Fitting a nanobody to bacterial 6-carboxy-5,6,7,8-tetrahydropterin synthase

How does a binder hold a surface where charged and greasy groups lie side by side? This largely helical site on bacterial 6-carboxy-5,6,7,8-tetrahydropterin synthase mixes acids, bases and amides with valines, prolines and a tryptophan. Our nanobody must cover nonpolar surface without leaving buried polar groups short of partners.

Target sequence: MYELTIKRSFVAKHGLRHYQGGTEPIHEHEWHVWITITGTTLDQSGCLIDFVDLNTWFEQSIADWNGKILNEVPPFDDKTSSPSAENVAKVIYNRLSEVVPNTVVLRQIEVEEEPGCRAAYRGMD

Starting nanobody: DVQLQASGGGSVQAGGSLRLSCVASQNNISFFVVGWYRQVPGSQRERVALILGDLIMYAGSVEGRFTISRDNAKNSIYLQMNNLKPEDSAVYYCRAKTFDDYWGQGTQVTVSS

Co-folded model of the target and the binder:
Amino acid sequence: MYELTIKRSFVAKHGLRHYQGGTEPIHEHEWHVWITITGTTLDQSGCLIDFVDLNTWFEQSIADWNGKILNEVPPFDDKTSSPSAENVAKVIYNRLSEVVPNTVVLRQIEVEEEPGCRAAYRGMD
Amino acid sequence: DVQLQASGGGSVQAGGSLRLSCVASQNNISFFVVGWYRQVPGSQRERVALILGDLIMYAGSVEGRFTISRDNAKNSIYLQMNNLKPEDSAVYYCRAKTFDDYWGQGTQVTVSS
């Protein structure tokens, strides 16, 4: 079983909903994202997945958030949806898991917005 | 909750064309991963085509023959299927996903020799 992890980042503002009696004041983070892929089959170049492809897919998965206020864009423009690191990880996972080739498995998405505080999503299994 | 209504299936001879449509009950599907899947009895659903942002992907078996598109103003997803073959016969399902995973009811496509 091979495993690889790549790190990417994007910039976005957010405020947690339903936090201590309301929504936090909007503030900005650089969001660090670790993408972990697993599989048993390498391509002819000995790679589990093409990093250029994986980077392109990641960029598309967050394109509607980059430079934005997450509370104002889907899916977090819904008052029931809080743009927490946990939920951001879940949405990125749900988007990327649909595009990765069937030769690999998206193991997890890990997100850090506050230094030293990471949340991970591994899907429902 | 999002409801997806698929239509446009039918019977056609090999080499023919069909256009599938899928209408979402809610506006603003531009931020979903949207796609078309197909299933023959006894098999798992297989991905045919999907859209993520500006990225469009196709199954190798349909590339060059099928075109997926999205009309955000109409909350609709389309699959133009050209040069149809008997092995394309299946129930076709549209799908939309962000937090939750929504599927259409399916529309039957039958391609005769």

Every structure and outcome here is computed, so we are discussing predictions rather than measurements. Residues are numbered sequentially along each chain, not by an antibody scheme. Each round edits the best binder so far, the incumbent.

Round 1 makes L55S in CDR2, where the leucine rests against target W57 and V99. Is this variant predicted to bind better than, worse than or the same as the starting design?

Result: Worse. The serine contacts target Q60 and hydrogen-bonds to its backbone, but the binder shifts, and its F31 loses contact with target P74 and R95. A nonpolar side chain at 55 probably helps seat the binder. We keep the starting design.

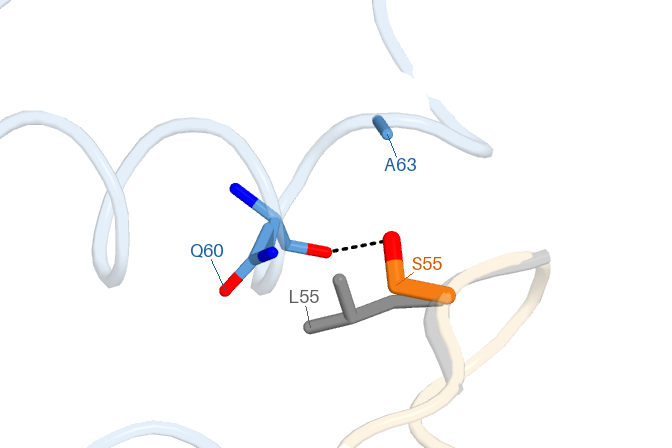
L55S near target Q60 and A63, with the old binder laid onto the new pose, the old side chain gray, the new one orange and target residues blue. Dashes in these pictures mark polar contacts in a single prediction; the text goes by what most predictions agree on, which may be fewer bonds.

Round 2 makes F31H+L55I. In CDR1, F31 touches target D64 and P74, and its backbone bonds to target R95; L55 meets target W57 and V99. Would the pair hurt the predicted grip?

Result: No, it would improve it, and this becomes the incumbent. H31 keeps the backbone bond and lies against target P74 and P75, while I55 meets target T56, W57 and Q60. Isoleucine preserves the greasy character that serine lacks, but we cannot divide the credit between the edits.

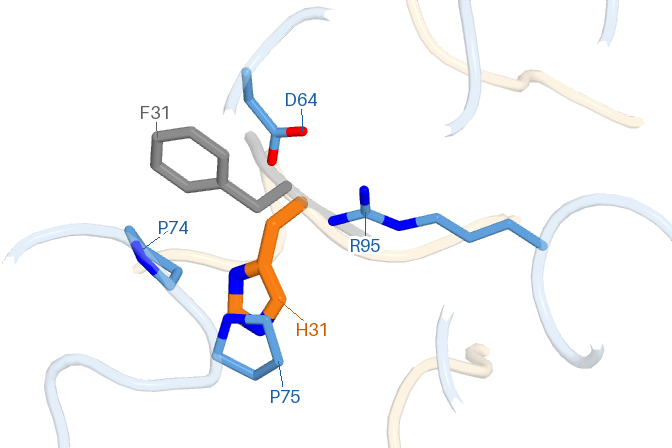
F31H beside target D64, P74, P75 and R95.

Round 3 makes L50V+D100T. L50 in CDR2 leans on target E98 and V99, and D100 in CDR3 only grazes target K90. Is modelled binding worse or better?

Result: Neither; it is about unchanged, and the incumbent stays. V50 still reaches target E98 but not V99, T100 has no lasting contact, and binder R47 gains a hydrogen bond to target N102. The lost contacts may be minor, or offset by that gain.

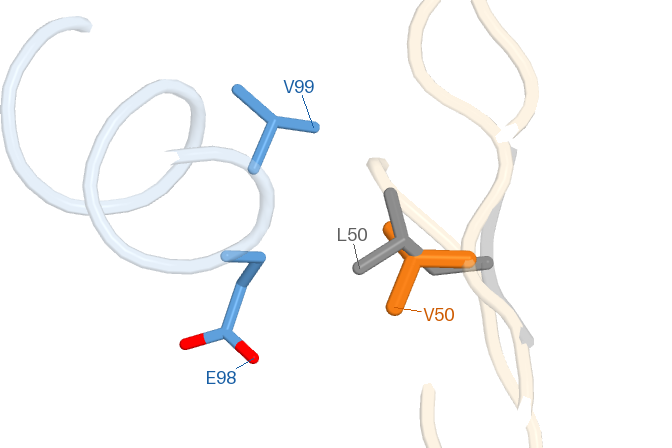
L50V beside target E98 and V99.

Round 4 makes L50Y+L52P+F99Y. Between them, the CDR2 leucines cover target Q60, R95, E98 and V99. F99 in CDR3 nestles among target P75, F76, S81, N87, K90 and V91. Does predicted binding survive intact?

Result: No, it weakens greatly, and we discard the variant. The binder cannot be placed reliably, so we have no new contacts to read. Proline might distort CDR2, or either tyrosine might crowd its neighbors.

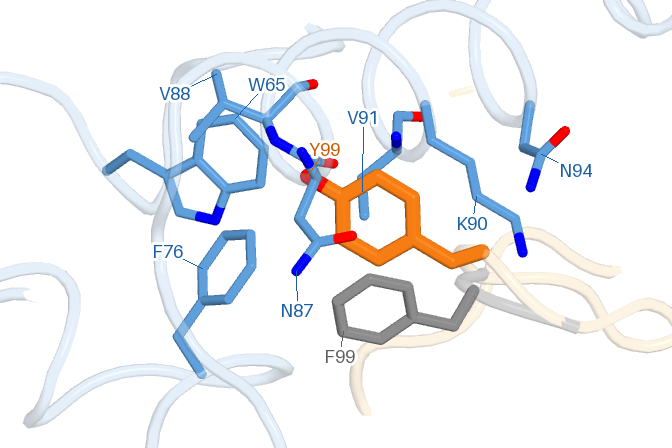
F99Y laid onto the earlier design's pose, near target W65, F76, N87, K90 and V91.

Round 5 makes F99L alone, replacing the ring that sits in that same target pocket. Is predicted binding better than, worse than or the same as the incumbent's?

Result: About the same, so F99 stays. Leucine loses target F76 and S81 but keeps P75, N87, K90 and V91, and binder D100 gains a salt bridge to target K90. In this design, nonpolar bulk seems to suffice without an aromatic ring.

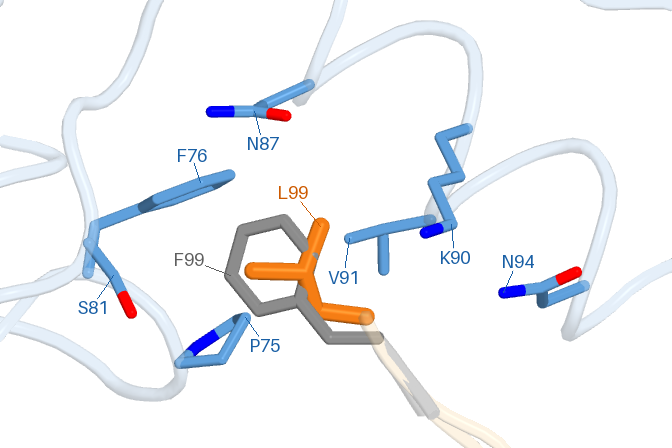
F99L among target P75, F76, S81, N87, K90, V91 and N94.

Round 6 makes N28L in CDR1, where the asparagine just brushes target P74. Would this hurt the modelled grip?

Result: Yes, it would weaken binding, so N28 stays. The leucine finds no stable partner, although binder H31 gains a hydrogen bond to target D64. The contacts do not explain the loss.

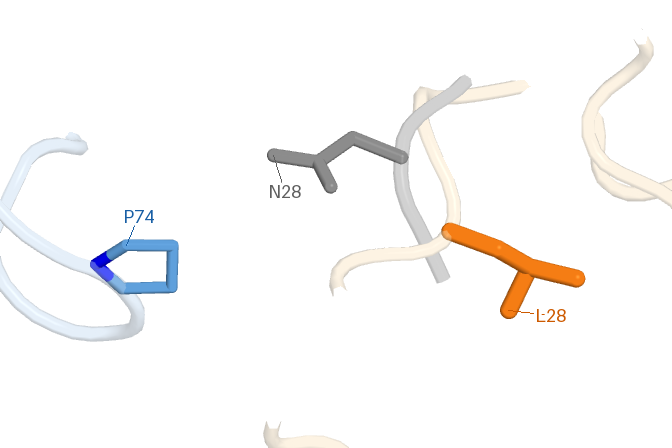
N28L near target P74.

Round 7 makes T98L in CDR3. The threonine engages the target only through a hydrogen bond from its own backbone to target N94. Is predicted binding worse or better?

Result: Better, and T98L joins the incumbent. The leucine keeps that bond and reaches target P74, P75 and V91. Elsewhere, binder H31 gains a hydrogen bond to target D64, while binder K97 loses one to target S97. This single edit probably helps by covering nonpolar surface beyond threonine's reach.

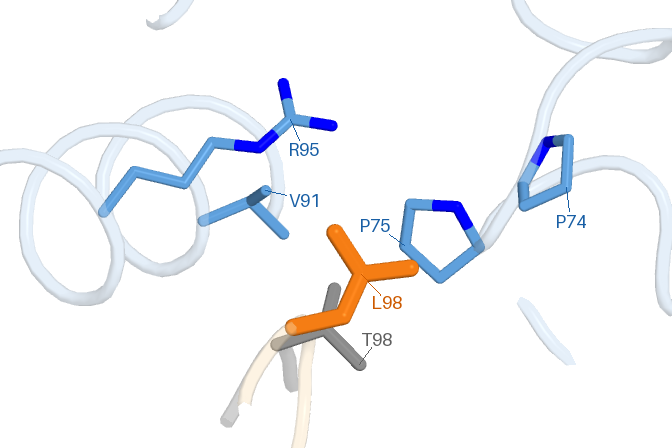
T98L beside target P74, P75, V91 and R95.

Round 8 makes N28D, putting an acid where the asparagine skims target P74. Does computed binding survive intact?

Result: Yes, essentially intact, and the incumbent stays. The aspartate makes no persistent contact. Since leucine fares worse here, this peripheral position may prefer a small polar residue.

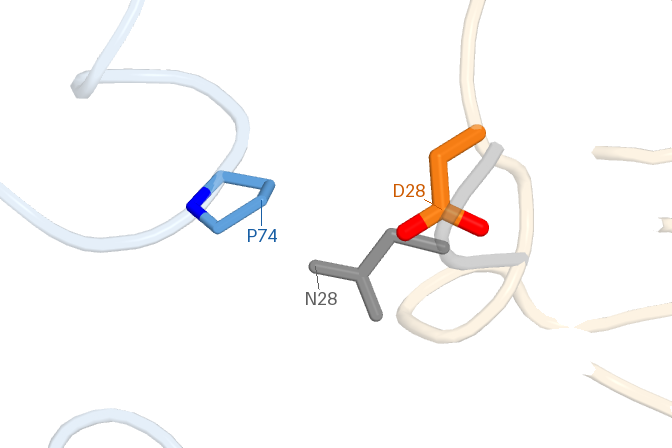
N28D near target P74.

Round 9 makes R95K+L98A in CDR3. The binder's R95 forms a salt bridge with target E98, and L98 covers target P74, P75 and V91. Should we expect better, worse or unchanged binding?

Result: Far worse in the prediction, so neither edit is kept. Lysine preserves the salt bridge, whereas alanine retains only the backbone bond to target N94. Lost leucine packing is the likely cause, in line with round 7, though the lysine may contribute.

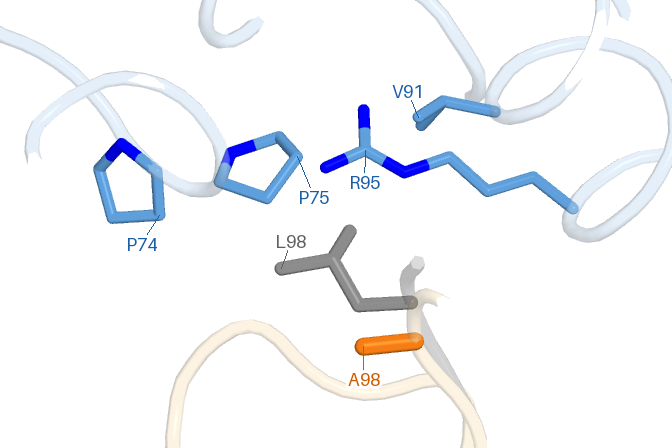
L98A beside target P74, P75, V91 and R95.

Round 10 makes S30E+M57R+K97L, one edit in each CDR. S30 has no regular target partner, M57 touches target V99, and K97 lies along target N94 and E98, forming a salt bridge with the latter. Would these edits hurt the predicted grip?

Result: No, they would improve it, and all three enter the incumbent. E30 stays out of contact. R57 lies against target W57 and V99 and hydrogen-bonds to the V99 backbone. L97 keeps the lysine's packing without its charge, while framework R47 of the binder gains a salt bridge to target E98. That replacement may make the lysine dispensable, but no edit is isolated here.

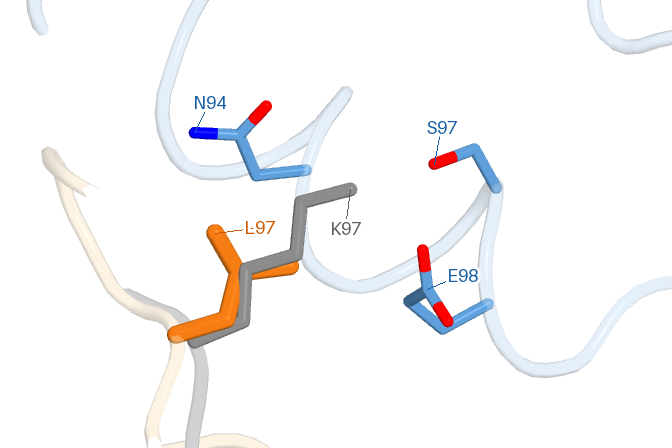
K97L beside target N94, S97 and E98.

Round 11 makes V33T+L50W. V33 in CDR1 sits against target R95 and E98, and L50 also touches target E98. Is modelled binding worse or better?

Result: Far worse, and the incumbent stands. T33 keeps target E98 but loses target R95; W50 contacts target E98 and hydrogen-bonds to its backbone. A buried hydroxyl or an oversized ring could cost more than the new bond returns.

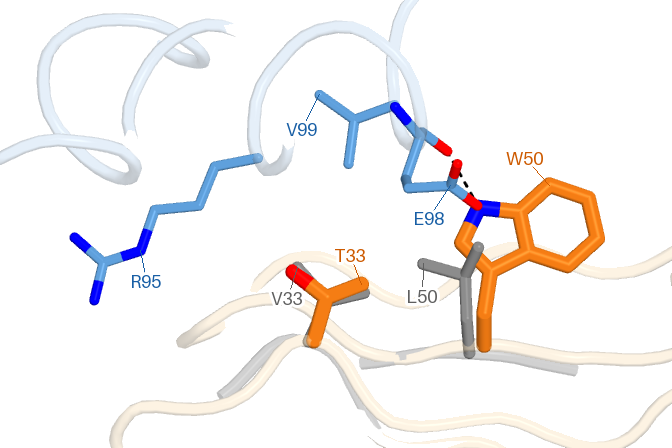
V33T+L50W beside target R95, E98 and V99.

Round 12 makes I55V+L97F+F99Y. I55 contacts target W57, Q60 and V99; L97 contacts target N94 and E98; F99 contacts target P75, N87, K90 and V91. Does predicted binding come through intact?

Result: No, it weakens, and the edits are dropped. All three positions keep their partners, and the tyrosine adds a hydrogen bond to target N87. The contacts offer no clear explanation, and remind us that an extra hydrogen bond guarantees nothing.

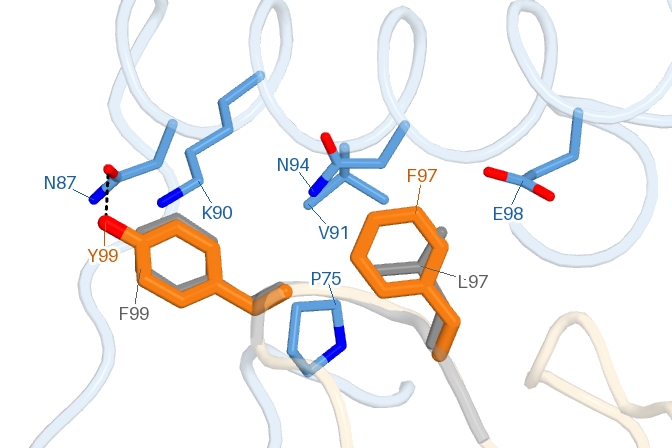
L97F+F99Y among target P75, N87, K90, V91, N94 and E98.

Round 13 makes V33L+R57G. V33 touches target R95 and E98, while R57 spans target W57 and V99. Is computed binding better, worse or the same?

Result: Worse, so the incumbent remains. L33 keeps the valine's partners, but glycine loses the arginine's contacts, and the salt bridge from binder R47 to target E98 disappears. Removing the arginine is the more visible suspect, although the larger residue at 33 may also matter.

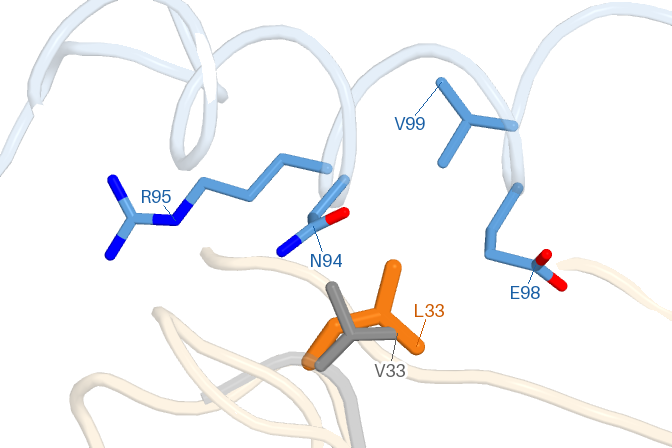
V33L beside target N94, R95, E98 and V99.

Round 14 makes L97M+F99L. L97 rests on target N94 and E98, and F99 occupies the pocket by target P75 and V91. Would the pair loosen the modelled grip?

Result: Yes, it would weaken binding, and we keep neither edit. Both residues retain their partners, and binder D100 gains a salt bridge to target K90, so the contacts show no obvious fault. Round 5 points suspicion toward methionine, but it tests F99L on an earlier incumbent.

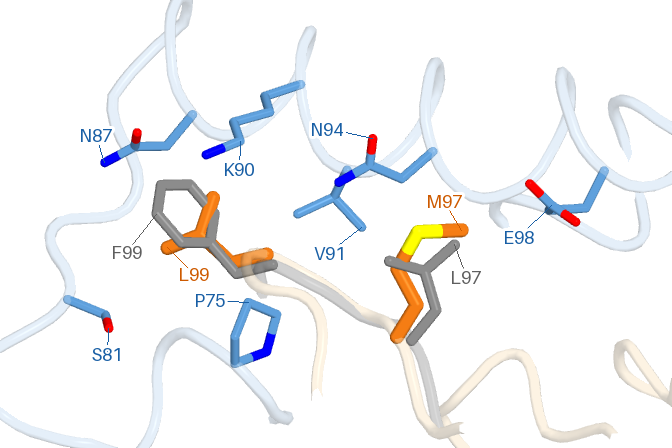
L97M+F99L among target P75, N87, K90, V91, N94 and E98.

Round 15 makes H31E. The histidine hydrogen-bonds to target D64 and touches target P74, and its backbone bonds to target R95. Is predicted binding worse or better?

Result: Far worse, so H31 stays. Glutamate keeps the packing and the backbone bond, but trades the hydrogen bond to target D64 for a negative charge beside that acid. Repulsion is the likely reason, since neither phenylalanine nor histidine brings such a charge.

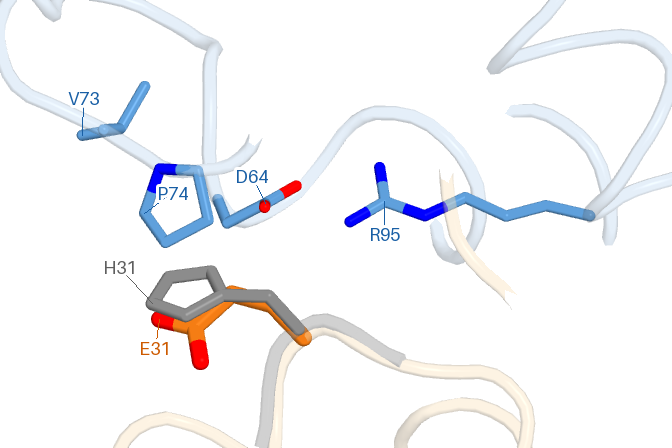
H31E beside target D64, V73, P74 and R95.

Round 16 makes R95Y+L98V+F99Y. Binder R95 pairs with target E98, L98 covers target P74 and P75, and F99 fills its pocket; the backbones of the last two bond to target N94. Does computed binding survive intact?

Result: No, it weakens greatly, and the incumbent holds. Y95 hardly reaches target E98, and V98 keeps only target P75. Y99 bonds to target N87, but the backbone bonds to target N94 vanish, as does the bond from binder H31 to target D64. Several losses probably add up.

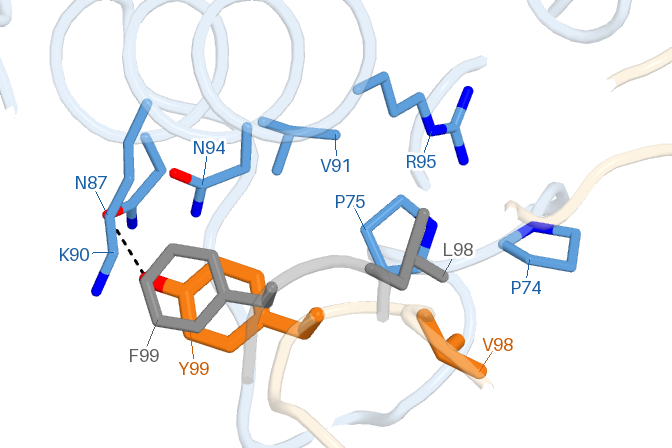
L98V+F99Y among target P74, P75, N87, K90, V91 and N94.

The best design overall comes from round 10 and carries S30E+F31H+L55I+M57R+K97L+T98L. It is predicted to bind far better than the start, with a confidently modelled interface.

Final nanobody: DVQLQASGGGSVQAGGSLRLSCVASQNNIEHFVVGWYRQVPGSQRERVALILGDIIRYAGSVEGRFTISRDNAKNSIYLQMNNLKPEDSAVYYCRALLFDDYWGQGTQVTVSS

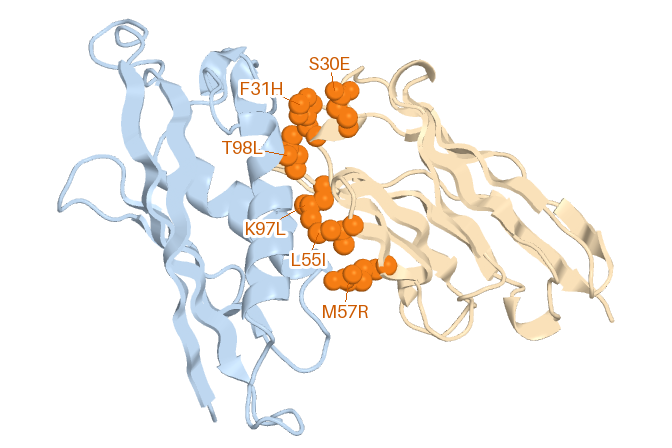
The whole final complex, with the target pale blue, the binder pale orange and side chains that differ from the start as orange spheres.

So what does this target want? In CDR3, the predictions favor leucine at 98 over target P74 and P75, the clearest single gain, and phenylalanine at 99 against target P75, N87, K90 and V91, with both backbones bonded to target N94. Leucine at 99 is tolerated in one setting. Around target E98, they favor binder R47 and R95 for charge, with the modest nonpolar side chains of binder V33, L50 and L97 for packing.

The favored design also sets binder H31 against target D64, binder L52 against target R95 and V99, and binder I55 and R57 against target W57 and V99, though much of this evidence comes from combined edits.

The predictions argue against an acid at binder position 31, serine at 55 and leucine at 28. With less certainty, because other edits accompany them, they also discourage shrinking 57 or 98, large aromatics at 50 and tyrosine at 99.